# Mutating a minibinder against RuvC

The target was the bacterial crossover junction endodeoxyribonuclease RuvC.

Target sequence: MRVLGIDPGINITGYGVLDHDGSDQSVVTFGTIMPPRKKSNPARLAHLYEEIVNLIREFSPTEIAVEEAFFSKNARTAFVLGQARGMALLAAARHELDCYEYAPKKVKLSVVGNGSASKEQVQYMVKSILSLKQLSEKFDVTDALAVALCHINQLRSPVK

Starting minibinder: MRKVRKFVVEARVTGAVDNPDFDAEELVDRLADEIVEISAKGGEELLKAAKEIAAAVRANPGKEVFIGFTLFENPDGSRKLRMTAEVEEEVDEQ

Computed backbone of the complex, before any changes:
């Protein structure tokens, strides 16, 4: 089974591709998508969508996991995040893939064991669980890997 | 009416991506104007890809060119950078 985890953002979207079998997981690839900075938001969203489709075609994930949008005090930021997130949802639907959404607190609880974990604690645990030597990208990659791990953990918990 | 022509170039990135001074955001911010100098930080394959993008820019004078990136990192330490250049032009037909 292969999971594509996505942390959406119009400037930088993090992604991670994990394989898992009943007891272990392994990293296939991870990285970032950086749409053209000088284009309009609709054009950047189109680019993001196309690159997510490229990931789906290249790595053939069986499922997609996306971090659930959370309301913030900044309505404009929440709206733009929702647009970027919508590109992942659309790509999953167009490829007939199930798409699973996880609240940030649930991701932290699943990966760290503490729903109030800091970003640094999440990064440390992701690096440890996946045996990564370096994760020098911004937290977008960490969050994408974390949501994929959270999804894998949910699949291993038959009583939820 | 607008048409978008898309150029996609992929380069395997070695050496320079393991350099702690490498900054992918700096690369994105500077590629449109000074592509060759920034690409020296990315090694020969990135330099070759940057030259292909620059050639596409020169072949389309007076048109805006927009560059996006996807970085791939694999567990074996290998990396690939996909560069996408889009050229917008105004056309009167259609």
């Amino acid at each position: 089974m292969r999971v594509l985890g996505i942390d959406p953002g119009i400037n930088i979207t993090g992604y991670g591709v994990l394989d898992h079998d009943g007891s272990d997981q392994s990293v296939v690839t991870f990285g970032t998508i950086m749409p053209p900075r000088k284009k309009s938001n609709p054009a950047r969203l189109a680019h993001l969508y196309e690159e997510i489709v490229n990931l789906i075609r290249e790595f053939s994930p069986t499922e997609i996991a996306v971090e659930e949008a959370f309301f913030s005090k900044n309505a404009r930021t929440a709206f733009v995040l929702g647009q970027a997130r919508g590109m992942a949802l659309l790509a999953a639907a167009r490829h007939e893939l199930d798409c699973y959404e996880y609240a940030p607190k649930k991701v932290k609880l699943s990966v760290v064991g503490n729903g109030s974990a800091s970003k640094e604690q999440v990064q440390y645990m992701v690096k440890s669980i996946l045996s990564l030597k370096q994760l020098s990208e911004k937290f977008d990659v960490t969050d994408a890997l974390a949501v994929a791990l959270c999804h894998i953990n949910q699949l291993r918990s038959p009583v939820k | 009416m607008r048409k978008v022509r898309k150029f996609v170039v992929e380069a395997r990135v070695t050496g320079a991506v393991d350099n702690p001074d490498f900054d992918a955001e700096e690369l994105v911010d500077r590629l449109a104007d000074e592509i060759v100098e920034i690409s020296a930080k990315g090694g020969e394959e990135l330099l070759k890809a940057a030259k292909e993008i620059a050639a596409a820019v020169r072949a389309n004078p007076g048109k805006e060119v927009f560059i996006g990136f996807t970085l791939f990192e694999n567990p074996d330490g290998s990396r690939k950078l996909r560069m996408t250049a889009e050229v917008e032009e105004e056309v009167d037909e259609q």

All structures and binding outcomes here were computed, not measured.

## R82->Y

Placing R82->Y in the binder's third strand was predicted to weaken binding relative to the starting design. R82 had formed salt bridges with RuvC's helical residues E51 and E58, and the mutant could not be placed reliably. Neutral tyrosine probably left those acids without a charged partner. The starting design remained the current lead.

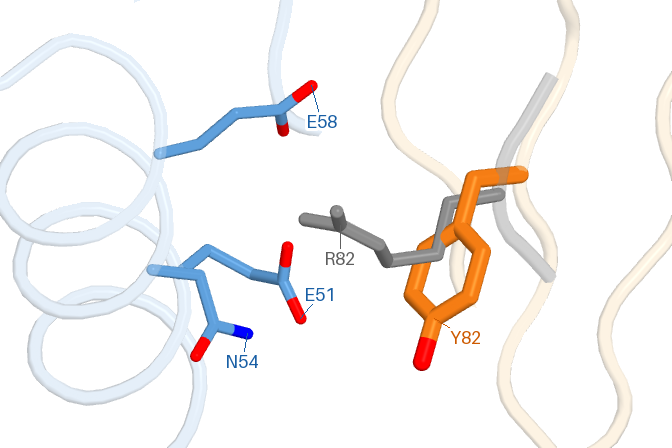
R82->Y near RuvC's E51, N54 and E58, with the old side chain gray, the new one orange and target residues blue. These views use one predicted model apiece and draw its polar contacts as dashes; some don't hold up in repeat predictions, and the text doesn't count them.

## G68->Y and R82->H

This mutant came out far behind in the prediction, and its binding position was uncertain. G68, in the binder's second strand, had only grazed RuvC's M34, P35, P36 and H47, but there may have been no room for a ring. Histidine, short and mostly uncharged, was also unlikely to preserve R82's salt bridges. Either mutation could have been responsible.

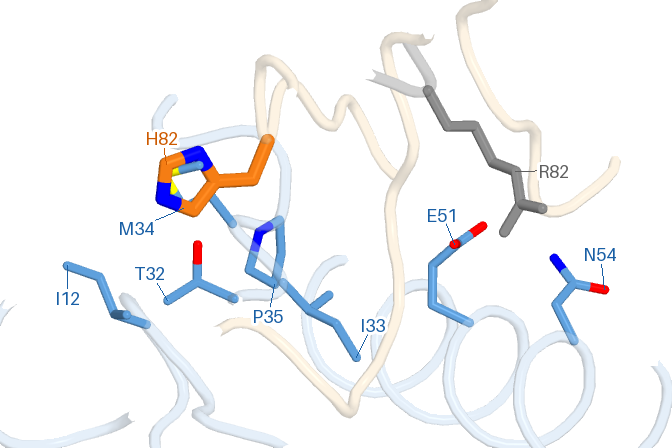
R82->H laid onto the earlier design's pose, with target residues including M34, E51 and N54.

## E86->W

The third-strand mutation E86->W was predicted to be beneficial. The glutamate had paired with RuvC's K39 but also sat near the like charge of its E50. Tryptophan instead rested against the target's helix at A43 and H47. Relieving repulsion and adding packing apparently outweighed losing both the K39 salt bridge and another between binder K80 and target E58. This mutant became the current lead.

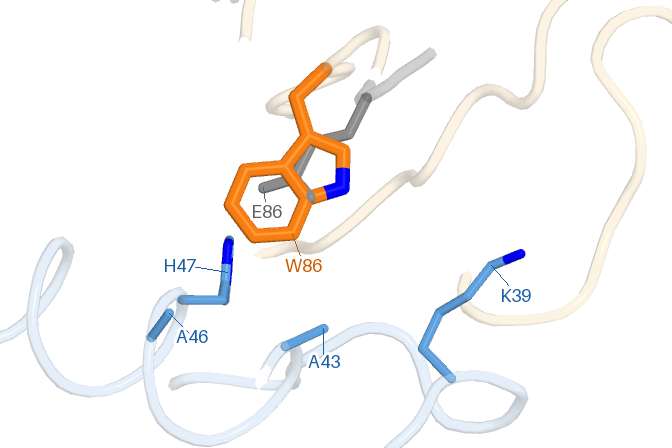
E86->W beside RuvC's K39, A43, A46 and H47.

## F7->R and F72->I

Together, F7->R and F72->I scored far above the current lead. In the first strand, F7 had made no consistent target contact, whereas arginine formed a salt bridge with RuvC's E50. In the second strand, F72 had packed against the target's L55 and F59, while isoleucine only brushed the nearby surface.

Binder R12 also gained a salt bridge with target E51, and binder E10 traded one acidic neighbor on RuvC, E58, for another, E50. Better charge matching was a plausible explanation, though neither mutation was tested alone. Both were carried forward.

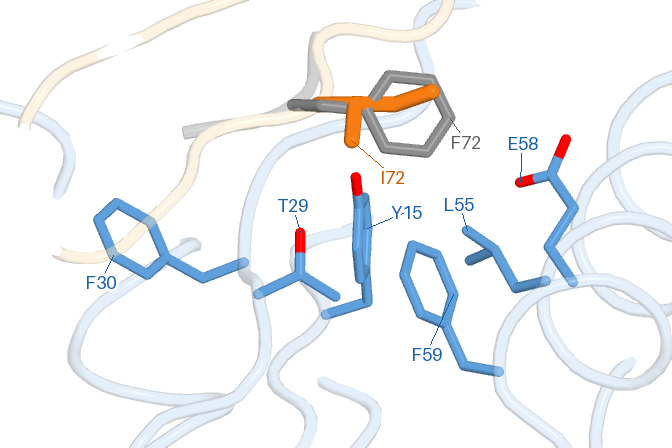
F72->I among RuvC's Y15, T29, F30, L55, E58 and F59.

## R12->E

Reversing a first-strand charge with R12->E was predicted to be strongly deleterious. The arginine had paired with RuvC's E51, and no dependable complex emerged without it. A glutamate facing this acidic helix probably turned attraction into repulsion.

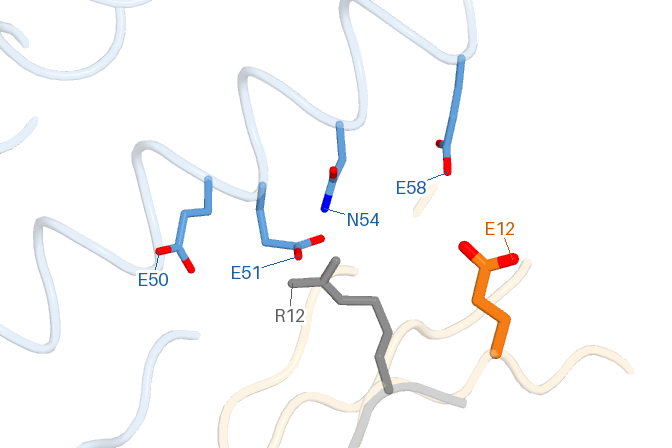
R12->E superimposed on the earlier pose, near target E50, E51, N54 and E58.

## L71->F

The second-strand mutant L71->F was far inferior by the score. Both residues made the same backbone hydrogen bonds to RuvC's Y15 and T32. Elsewhere, binder D29 gained a salt bridge with target R37 but stopped packing against K38, and binder T84 lost its packing with target H47. The rigid ring may have shifted the fit, but the local contacts did not explain so large a drop.

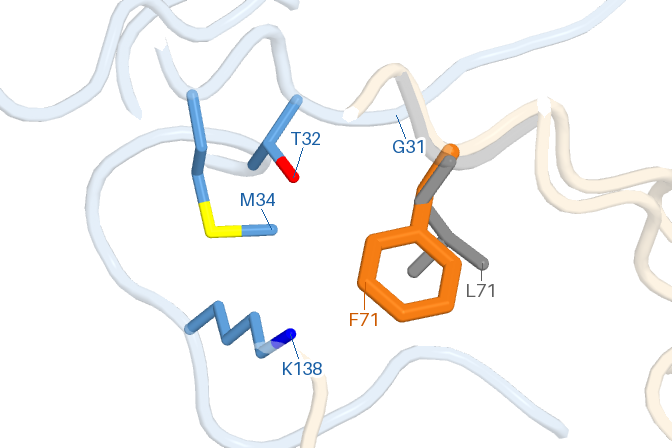
L71->F with RuvC's G31, T32, M34 and K138.

## I72->V and W86->Y

Shrinking two side chains through I72->V and W86->Y was predicted to weaken binding greatly. Valine, like isoleucine, touched the target only lightly. W86 had by then been lying against RuvC's P36 and H47; tyrosine kept only H47, adding a hydrogen bond to it. Binder R7 lost its salt bridge and T84 its packing, although D29 gained a bridge to target R37. Reduced nonpolar coverage may have mattered, but the two effects could not be separated.

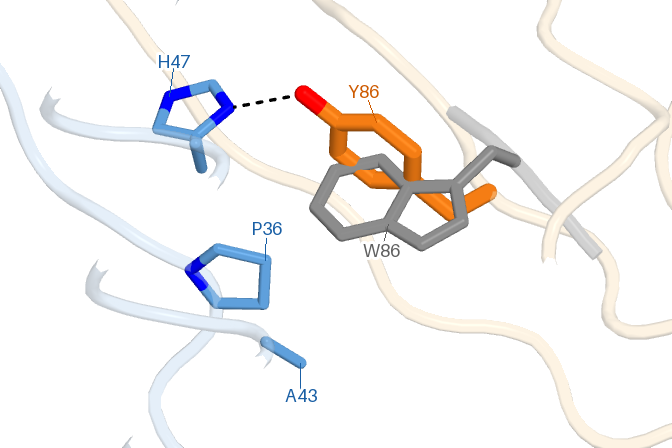
W86->Y next to target P36, A43 and H47.

## R7->Y

R7->Y scored far below the current lead. It removed the charge that had paired with RuvC's E50, and the modelled complex became unreliable. This suggested that position 7 needed more than a large side chain with a polar tip.

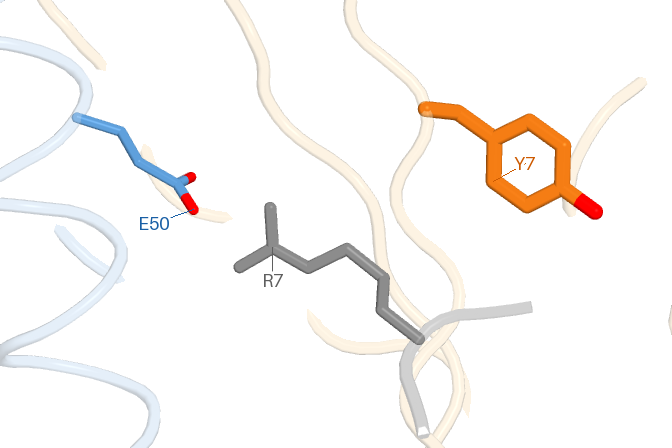
R7->Y laid onto the earlier pose beside target E50.

## R82->N and T84->L

The third-strand pair R82->N and T84->L fell far behind in the prediction. Short, neutral asparagine lost both salt bridges and scarcely reached RuvC's E51, while leucine packed against the target's H47 as threonine had. Binder W86 lost its packing with target P36, and new contacts from binder A24, E25 and T70 did not compensate. Losing R82's charge fit the earlier results, though leucine's bulk could also have contributed.

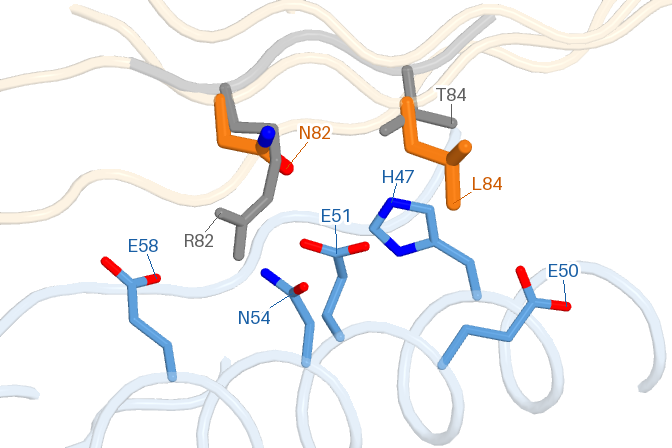
R82->N and T84->L opposite RuvC's H47, E50, E51, N54 and E58.

## R7->K and P75->G

Combining R7->K with P75->G was predicted to be highly deleterious, and the mutant had no trustworthy placement. Lysine kept the charge that had paired with RuvC's E50, but with less reach. Glycine removed a loop proline that had nestled against target V27 and V28, probably adding flexibility too. Whether lysine alone would have been tolerated remained open.

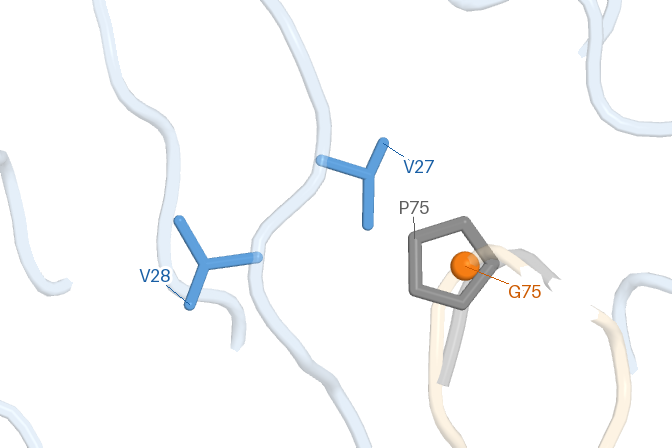
P75->G beside target V27 and V28.

## R12->Q and D29->E

With R12->Q and D29->E, the design scored far below the current lead. Glutamine could not reproduce R12's salt bridge with RuvC's E51. Binder loop residue D29 had hydrogen-bonded to the backbone of target R37 and packed against R37 and K38, a fit that an extra methylene might have disturbed. The resulting structure was too uncertain to distinguish these explanations.

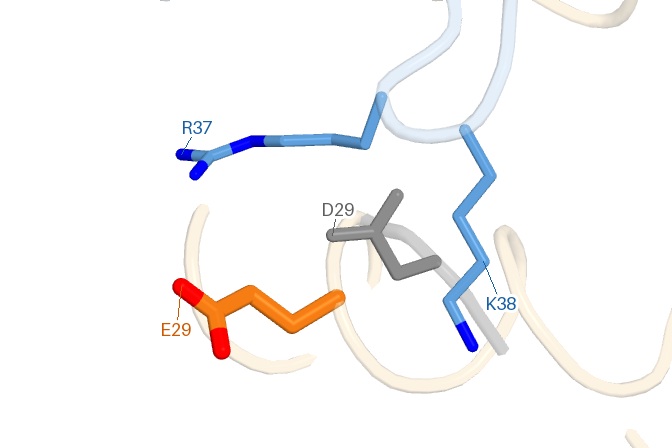
D29->E alongside RuvC's R37 and K38.

## F66->Q

In the second strand, F66->Q was predicted to weaken binding sharply. The phenylalanine had covered RuvC's P36, K39 and A43, where a loop leads into a helix. Flexible, polar glutamine was presumably a poor substitute for that flat nonpolar face, and no convincing bound arrangement was found.

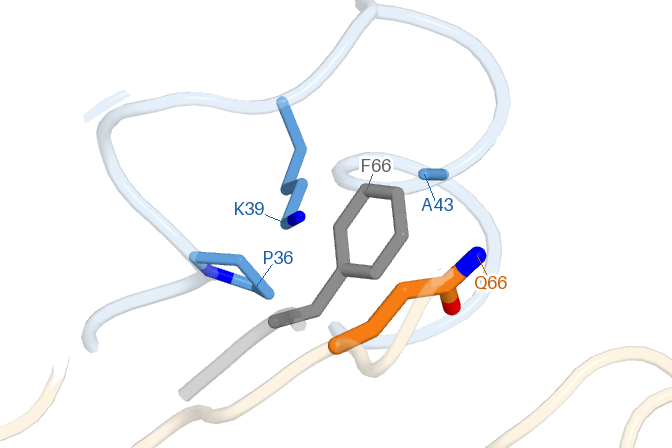
F66->Q with target P36, K39 and A43.

## T84->V

T84->V came out ahead in the prediction. Both residues packed against RuvC's H47 from the third strand, and swapping a hydroxyl for a methyl may have suited that contact without adding much bulk. Binder E10 also no longer sat close to the like charge of target E50. The mutant became the current lead.

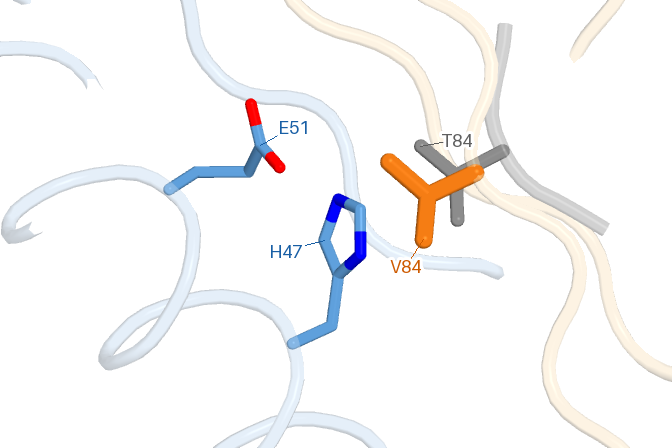
T84->V near RuvC's H47 and E51.

## F69->V and L71->M

The second-strand mutant with F69->V and L71->M was inferior by the score. Backbone hydrogen bonds to RuvC's M34, T32 and Y15 all survived, and valine still packed against M34. Binder D29, however, lost its hydrogen bond to the backbone of target R37. That loss or valine's smaller surface might have mattered, but neither mutation could be singled out.

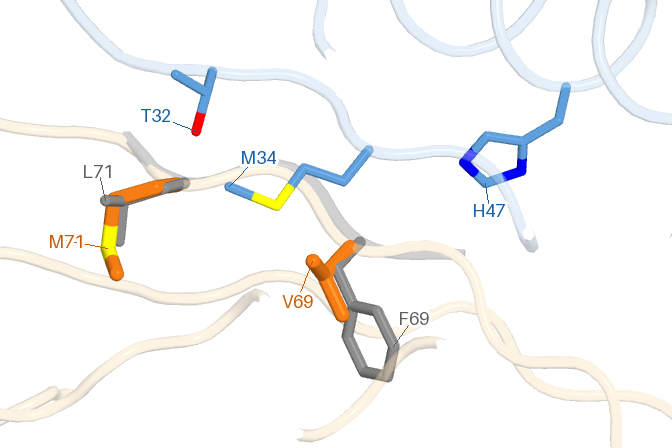
F69->V and L71->M with target T32, M34 and H47.

## E25->D and I67->N

E25->D with I67->N landed far behind in the prediction. The shorter loop acid kept its salt bridges with RuvC's R37 and K138, but packed against R37 instead of I12 and K138. Binder V28 lost its packing with target M34, and binder D29 exchanged its hydrogen bond and packing at R37 for a salt bridge. Position 67 only skimmed target P36 either way, so asparagine may have acted by destabilizing the binder's own second strand.

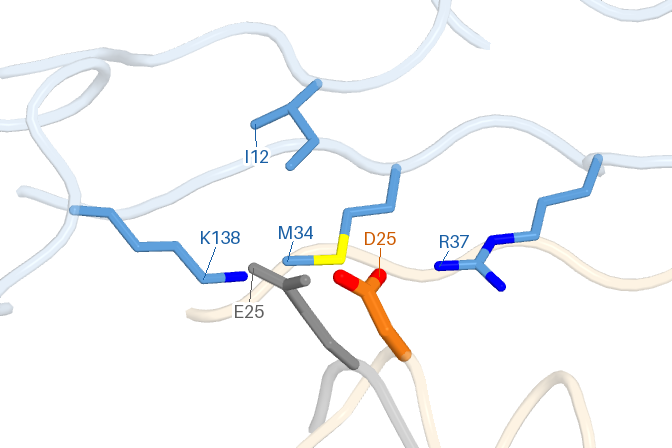
E25->D among RuvC's I12, M34, R37 and K138.

## The design with F7->R, F72->I, T84->V and E86->W

The best design carried these four mutations, scored far above the start and had a confidently predicted interface.

Final sequence: MRKVRKRVVEARVTGAVDNPDFDAEELVDRLADEIVEISAKGGEELLKAAKEIAAAVRANPGKEVFIGFTLIENPDGSRKLRMVAWVEEEVDEQ

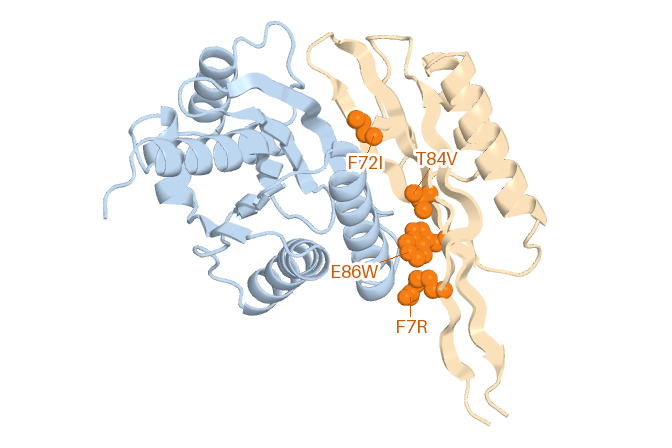
The final complex, with RuvC pale blue, the binder pale orange and the mutated side chains as orange spheres.

The predictions favored a binder strand paired with RuvC's own, with the backbones of F69, L71 and E73 bonding to target M34, T32 and F30. Around it they favored nonpolar packing: an aromatic F66 against target P36, K39 and A43, a compact V84 and broad W86 against target H47, and possibly P75 against target V27 and V28.

The favored charges complemented the target's. Binder E25 and D29 met RuvC's basic loops, while R82 bridged its E51 and E58. Arginines at binder positions 7 and 12 were also preferred, although their salt bridges were not among the final model's contacts. The predictions argued against neutralizing or reversing those three arginines, putting a polar side chain at 66, or introducing a bulky ring at 71.